Target, a DUF2057 domain-containing protein from Alginatibacterium sediminis: MNMNIRKSIYFGLILFSATQVQAAKLSLDQFVHLSFINGVAANELANSSRKSAELSPGTYQIVVKYGNADTFKKNARPFHSKPNILVIEVDERDMKLALPIGYRNVATARYNFDRTPEWSIEYSDGSRKSLKVEQVSGTVMEYDAKIMAAYEQFKASNE

Starting design, a 66-residue minibinder: SYIEELLKIFNKFLESNDLEKAEKVAEKLVDIIKNDLELFSIKELFFAEMLLSEFYSKLDEKEAKQ

Folding the sequences together gives this model.
């Protein structure tokens, strides 16, 4: 108490400085699936899944795809896109990774994912940011290696 | 893992266009997705869904030629 009282300002400043920045929530649009965050499978991160993540402020590389998973029923023909690599900027605002509403039509989604899909982040304050996309080409068995290579390049660029 | 081996086999059949064998693996994967989803890692589910999509696209092509 003695030394601590005179250091109450310092203690308050230390507590202020030690205050944890609260993780922001990333949610995904209806037909969007999350696979990787910074080269790590999403389910290996705390409070993260194929449909959401909790992220502290920073720049992240994520890997996602389109998939109308609710059409895995026998008489439906699901469409799932190739992996898409995105870079997102996270601050204190909650976020939604979004596709144009027209992509809920599977034919429209397929058309755009055969070419250049549009991705955006919708922040909780109402602002939006269009994202640069990299679609991974090749066979499914090559995707894991290509995703890891892309992460290594991203990591080197953000050192 | 068991799922990882199924995916390798499924991809092999898809690459060789052996749709009869691919269908058997697809049916197994769909059954696991429906009844035992927890057996998949997120990565495995991600790739399984992409392979299933490729399989159904190949089936649509075959049916369209009839």
């Amino acid at each position: 108490m003695n030394m601590n009282i005179r250091k109450s300002i310092y203690f308050g400043l230390i507590l202020f400085s030690a205050t944890q920045v609260q993780a922001a929530k990333l949610s995904l649009d209806q037909f969007v699936h999350l696979s990787f965050i910074n080269g790590v499978a999403a389910n290996e991160l705390a409070n993260s899944s194929r449909k959401s993540a909790e992220l502290s402020p920073g720049t992240y590389q994520i890997v996602v795809k389109y998939g109308n998973a609710d059409t895995f029923k026998k008489n439906a023909r699901p469409f799932h896109s190739k992996p898409n690599i995105l870079v997102i900027e996270v601050d204190e605002r909650d976020m939604k990774l979004a596709l144009p509403i027209g992509y809920r039509n599977v034919a429209t989604a397929r058309y755009n994912f055969d070419r250049t899909p549009e991705w955006s982040i919708e922040y909780s304050d109402g602002s939006r940011k269009s994202l640069k996309v990299e679609q991974v080409s090749g066979t499914v068995m090559e995707y894991d290696a290509k995703i890891m290579a892309a992460y290594e390049q991203f990591k080197a660029s953000n050192e | 893992s068991y799922i990882e081996e199924l995916l390798k086999i499924f991809n092999k059949f898809l690459e060789s266009n052996d749709l009869e064998k691919a269908e058997k693996v697809a049916e197994k994967l769909v059954d696991i997705i429906k009844n035992d989803l927890e057996l998949f890692s997120i990565k495995e589910l991600f790739f399984a869904e992409m392979l299933l999509s490729e399989f159904y696209s190949k089936l649509d092509e075959k049916e369209a030629k009839q």

The site combined a strand surface (target H33, S35, F36 and K65), a largely hydrophobic helical patch (V140, M141 and Y143, beside the acidic D144) and a loop carrying F72 and R77 to P83. The starting binder engaged it mainly through helix 3. Binder F46 lay on the strands, F47 on the helical patch, and S53 and Y56 along the loop. Salt bridges linked binder K43 to target D144, binder E49 to target R50 and K65, and binder D60 and E63 to target R77.

All structures, and every gain or loss in binding, were computed rather than measured. Each variant was built from and compared with the working design, the best one up to that point.

## Variant 1

F46->Q, E54->F and D60->W were predicted to weaken binding greatly. Binder F46 had covered target H33, S35, V64, K65 and P83, D60 had paired with target R77, and E54 had only grazed target V140. The variant could not be placed reliably, but losing both an aromatic anchor and a charge pair was a plausible cause.

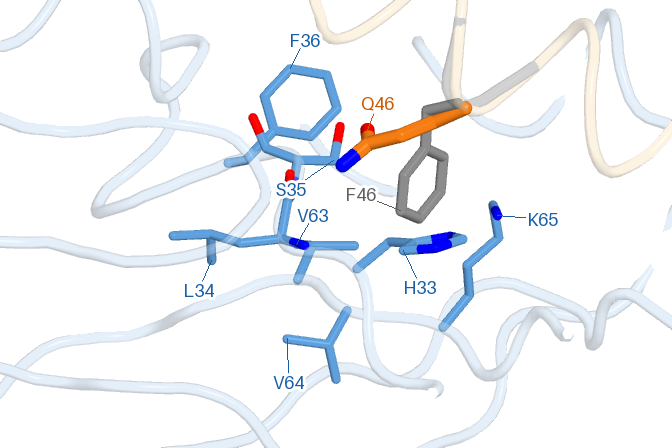
F46->Q overlaid on the earlier pose, with the old side chain in gray, the new one in orange and target residues including H33, S35 and K65 in blue. Throughout, dashed lines are the polar contacts of just the one model drawn; the description keeps to bonds found in a majority of the models.

## Variant 2

With K43->R and S53->T, predicted affinity fell. Binder K43 had contacted target F36 and D144, while S53 had rested against target F79 and H80 and hydrogen-bonded to the H80 backbone. Both mutations were conservative, and without a trustworthy pose neither could be singled out.

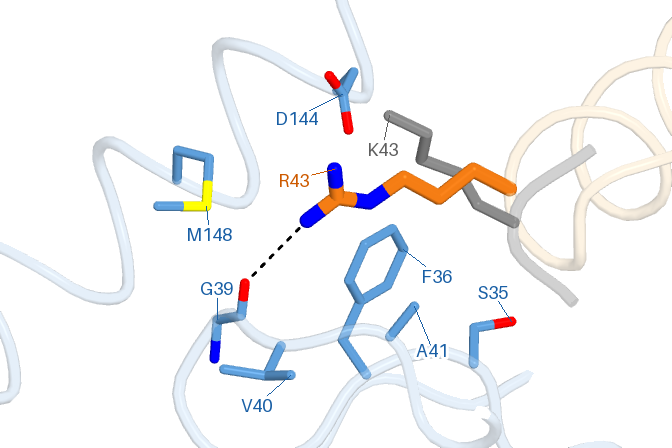
K43->R near target F36, G39 and D144.

## Variant 3

The pair I42->N and S53->D scored far below the working design. Binder I42 had been nestled among target S35, A42, N43, S49 and R50. The new contacts were uncertain, though asparagine may have given up nonpolar packing there, and aspartate may have brought an unwelcome charge near the target H80 backbone.

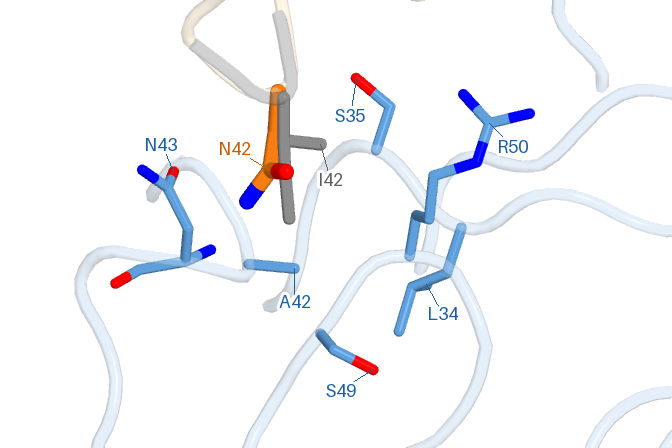
I42->N overlaid on the earlier pose, near target S35, N43 and R50.

## Variant 4

Predicted affinity decreased sharply with E49->Q, Y56->H and D60->N. No dependable complex emerged. The two amides removed binder charges that had paired with target R50, K65 and R77, which suggested an electrostatic cost, although the smaller ring facing target P78 could also have contributed.

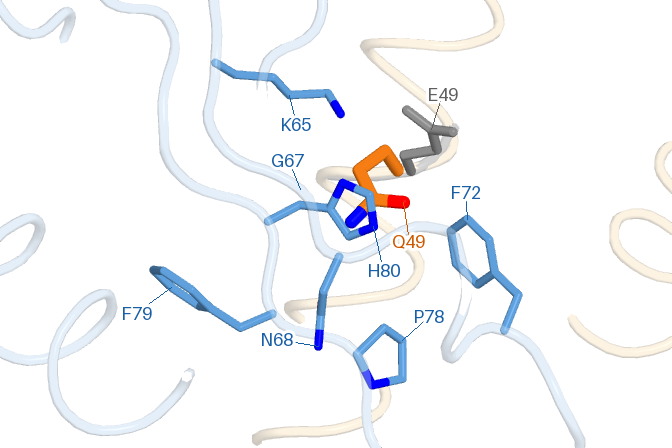
E49->Q overlaid on the earlier pose, near target K65, F72 and H80.

## Variant 5

Together, I42->H and S53->P were predicted to be highly damaging. The binding geometry was unresolved. Proline lacks serine's hydroxyl and the backbone NH that a helix relies on, so it may have cost the hydrogen bond to target H80 and distorted binder helix 3. Histidine's share was unknown.

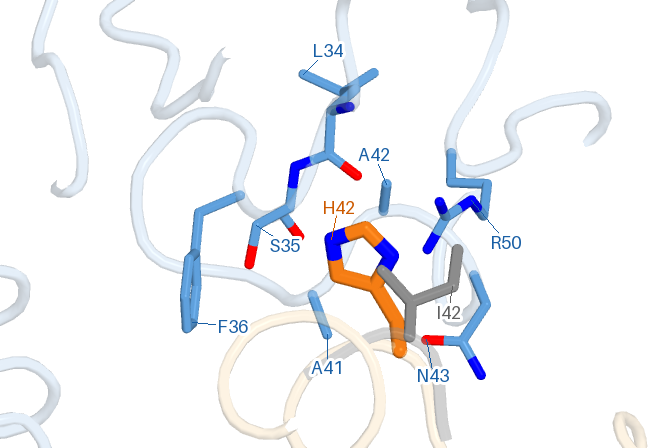
I42->H overlaid on the earlier pose, near target S35, N43 and R50.

## Variant 6

F46->L with S53->L lowered predicted affinity steeply, leaving the starting sequence as the working design. No reliable pose was obtained. Leucine might have covered the target strands less well than the binder's F46 ring, while being too bulky for the place S53 had occupied beside target F79 and H80.

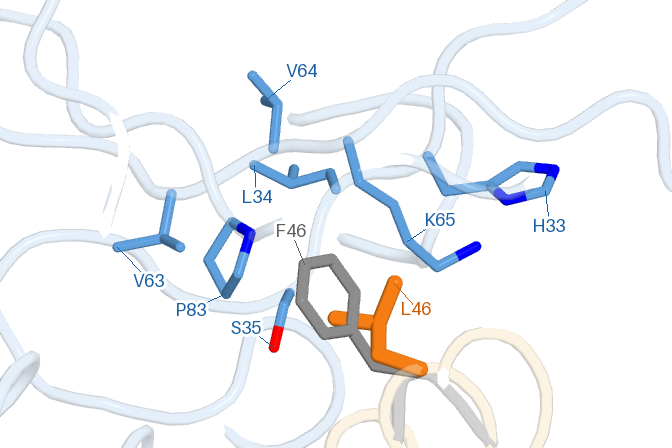
F46->L overlaid on the earlier pose, near target H33, K65 and P83.

## Variant 7

I42->A, K43->R and F47->I were predicted to strengthen binding, and all three entered the working design. Binder R43 kept the contact with target F36 and the salt bridge to D144, and added a hydrogen bond to the target G39 backbone. Arginine's broad guanidinium group is suited to serving several partners at once. Binder A42 traded isoleucine's contacts for target E44, and I47 retained only target V140.

Nearby, binder F46 gained target F36 and I147 but left V64, while binder E49 lost its hydrogen bond to target H33. The smaller side chains may have let helix 3 settle differently. K43->R had also appeared in variant 2, where predicted affinity fell, so arginine alone could not be credited.

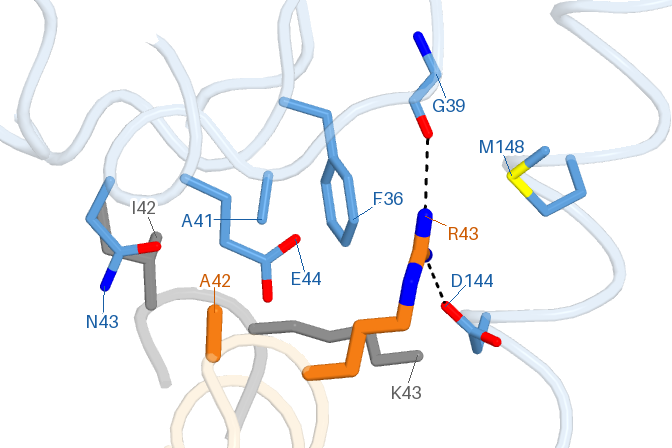
I42->A and K43->R with target F36, G39, E44 and D144.

## Variant 8

Predicted affinity rose with L7->I and M50->L, and both were carried forward. On binder helix 1, I7 rested against target M141, which leucine had only brushed. Binder L50 kept target V140 and Y143, gave up K65 and P83, and picked up H80. Both positions stayed hydrophobic, so a better fit of shape at either was a reasonable explanation.

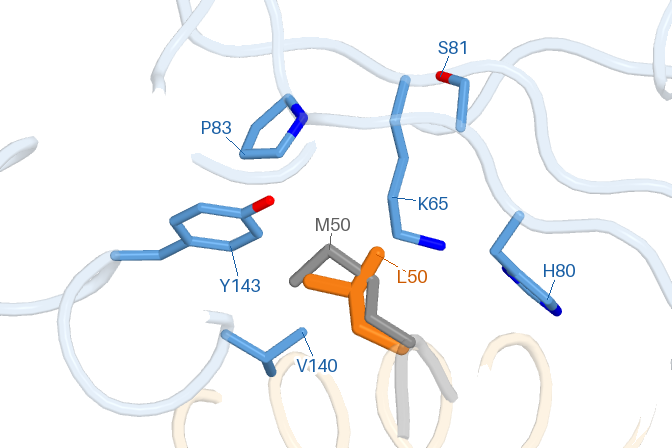
M50->L among target K65, H80, V140 and Y143.

## Variant 9

The variant carrying V30->I and L52->I scored above the working design and replaced it. On binder helix 2, I30 preserved valine's contact with target F72 using a slightly larger side chain. Binder L52 had by then no consistent partner, whereas I52 also met F72. A snugger hydrophobic seat for that ring probably helped.

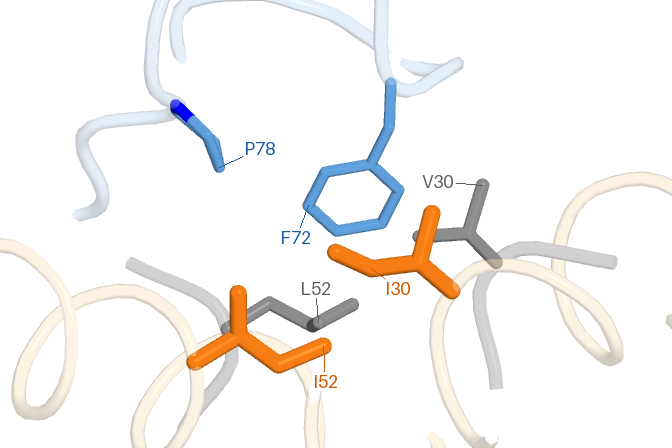
V30->I and L52->I with target F72 and P78.

## Variant 10

N11->K and I33->F brought a large fall in predicted affinity. Binder position 11 still touched target M141, and position 33 still touched target F72, so these contacts did not explain the result. Elsewhere, binder I7, F46 and L50 lost target M141, K65 and H80, respectively, hinting that the larger residues had shifted the interface.

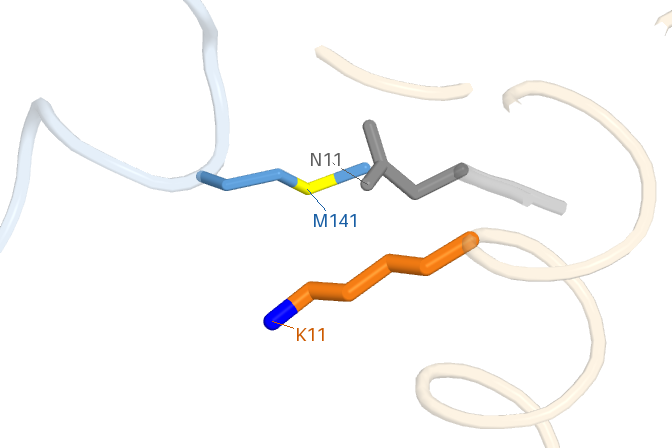
N11->K beside target M141.

## Variant 11

The combination of R43->K and S53->D was predicted to weaken binding severely. Binder K43 held the salt bridge to target D144 but lost F36 and G39. Binder D53 still hydrogen-bonded to target H80, though no longer to its backbone, and lost F79. Binder I33 and K34 also left target F72, and binder E49 lost its bridge to target K65. The disturbance appeared to spread well beyond the mutated positions.

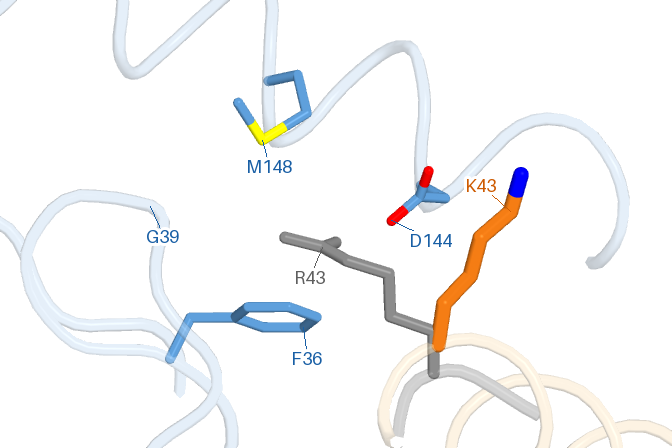
R43->K with target F36, G39 and D144.

## Variant 12

After E49->D and L50->A, predicted affinity was much lower. Binder D49 bridged to target R50 but no longer to K65, A50 kept target V140 and Y143, and both lost target H80. Because the negative charge was preserved, the result suggested that side-chain reach mattered at one or both positions.

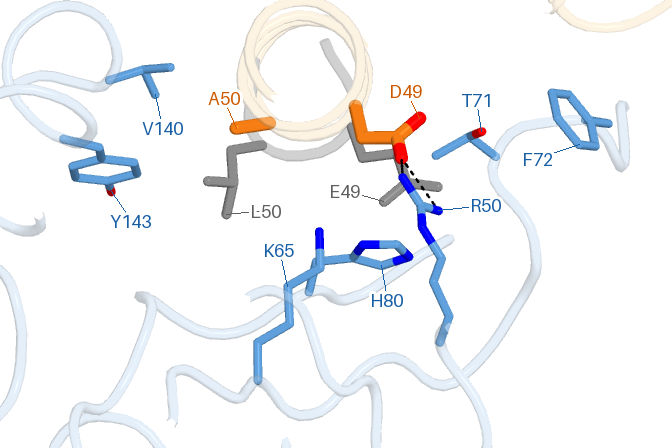
E49->D and L50->A with target R50, K65, H80 and Y143.

## Variant 13

R43->Y plus L50->W scored far below the working design. The variant had no well-defined placement on the target. Tyrosine could not reproduce the binder's salt bridge to target D144, and tryptophan may have been too large for leucine's space between target H80, V140 and Y143.

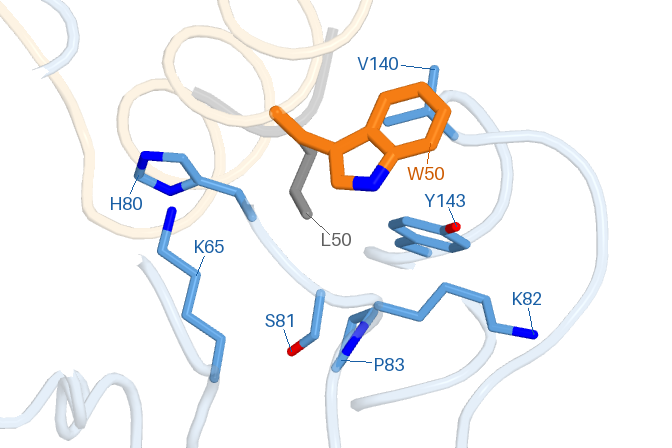
L50->W near target H80, P83, V140 and Y143.

## Variant 14

Introducing L45->A and E49->M was predicted to be very damaging. Binder L45 had only skimmed target R50, so alanine had little contact to lose. Binder M49, similar to glutamate in length but uncharged, forfeited the salt bridges to target R50 and K65, which seemed the likelier cause. New contacts from binder Y56, L59 and E63 to target K74 did not compensate.

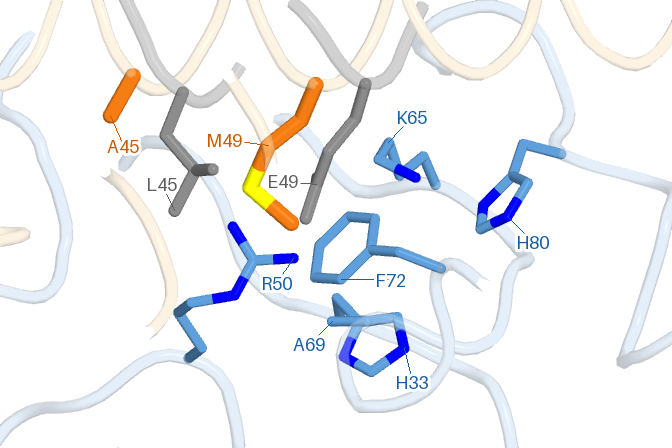
E49->M and L45->A with target R50, K65 and F72.

## Variant 15

Predicted affinity fell markedly with E49->Q and S53->P. Binder Q49 made only glancing contact with target R50 and K65. Binder P53 lay against target T71 and H80 but lacked the backbone hydrogen bond and the F79 contact. Either loss of polar anchoring, or proline's strain on the helix, could have been responsible.

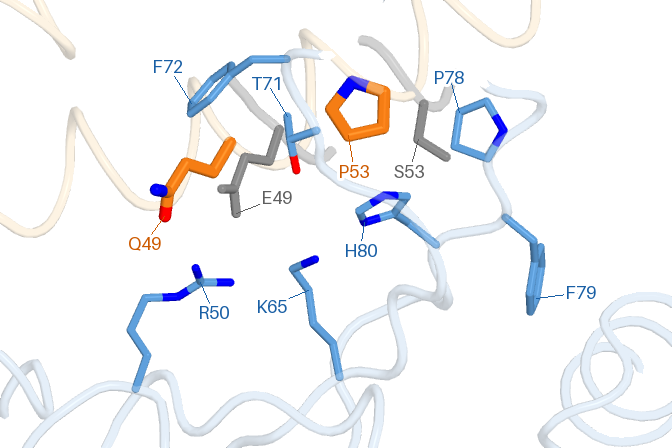
E49->Q and S53->P with target R50, K65, T71 and H80.

## Variant 16

L50->W, S53->Y and Y56->W decreased predicted affinity substantially. Binder W50 spread onto target K65 and S81 to P83, Y53 lost the hydrogen bond to target H80, and W56 moved from target R77 and P78 to T71, K73 and K74. Meanwhile binder F46 lost target K65 and P83, and binder E49 lost its K65 salt bridge. The large rings seemed to win their contacts by displacing more useful ones.

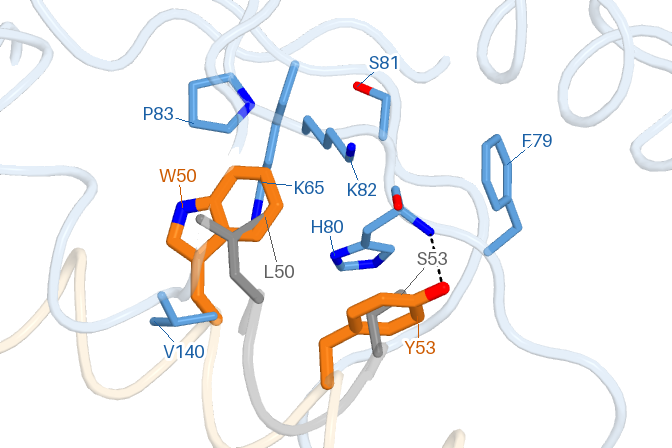
L50->W and S53->Y with target K65, F79, H80 and P83.

## The resulting design

The best design was variant 9, with predicted affinity far above the start. It carried L7->I, V30->I, I42->A, K43->R, F47->I, M50->L and L52->I.

Final sequence: SYIEELIKIFNKFLESNDLEKAEKVAEKLIDIIKNDLELFSARELFIAELLISEFYSKLDEKEAKQ

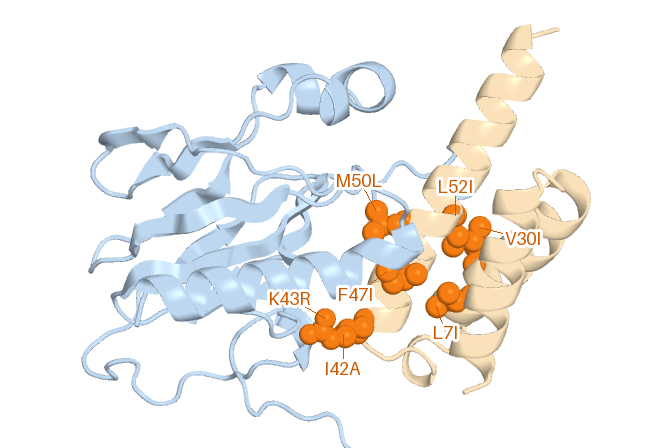
The whole final complex, with the target in pale blue, the binder in pale orange and side chains that differ from the start as orange spheres.

Mutations were always tested in groups, so preferences at single positions remained inferences. On binder helix 3, the predictions favored an aromatic F46 over the target strands, a glutamate at 49 reaching both target R50 and K65, and a small serine at 53 hydrogen-bonded to the target H80 backbone. Complementary charges flanked this core, with binder R43 at target D144 and binder D60 and E63 at target R77.

Around it, they favored a small A42 and medium-sized aliphatic side chains: binder I47 and L50 on target V140, binder I7 on target M141, and binder I30, I33 and I52 around target F72. They disfavored combinations that neutralized or shortened binder E49, replaced F46 or S53, reduced position 50 to alanine, or put large rings at 33, 43 or 50, even when new contacts formed.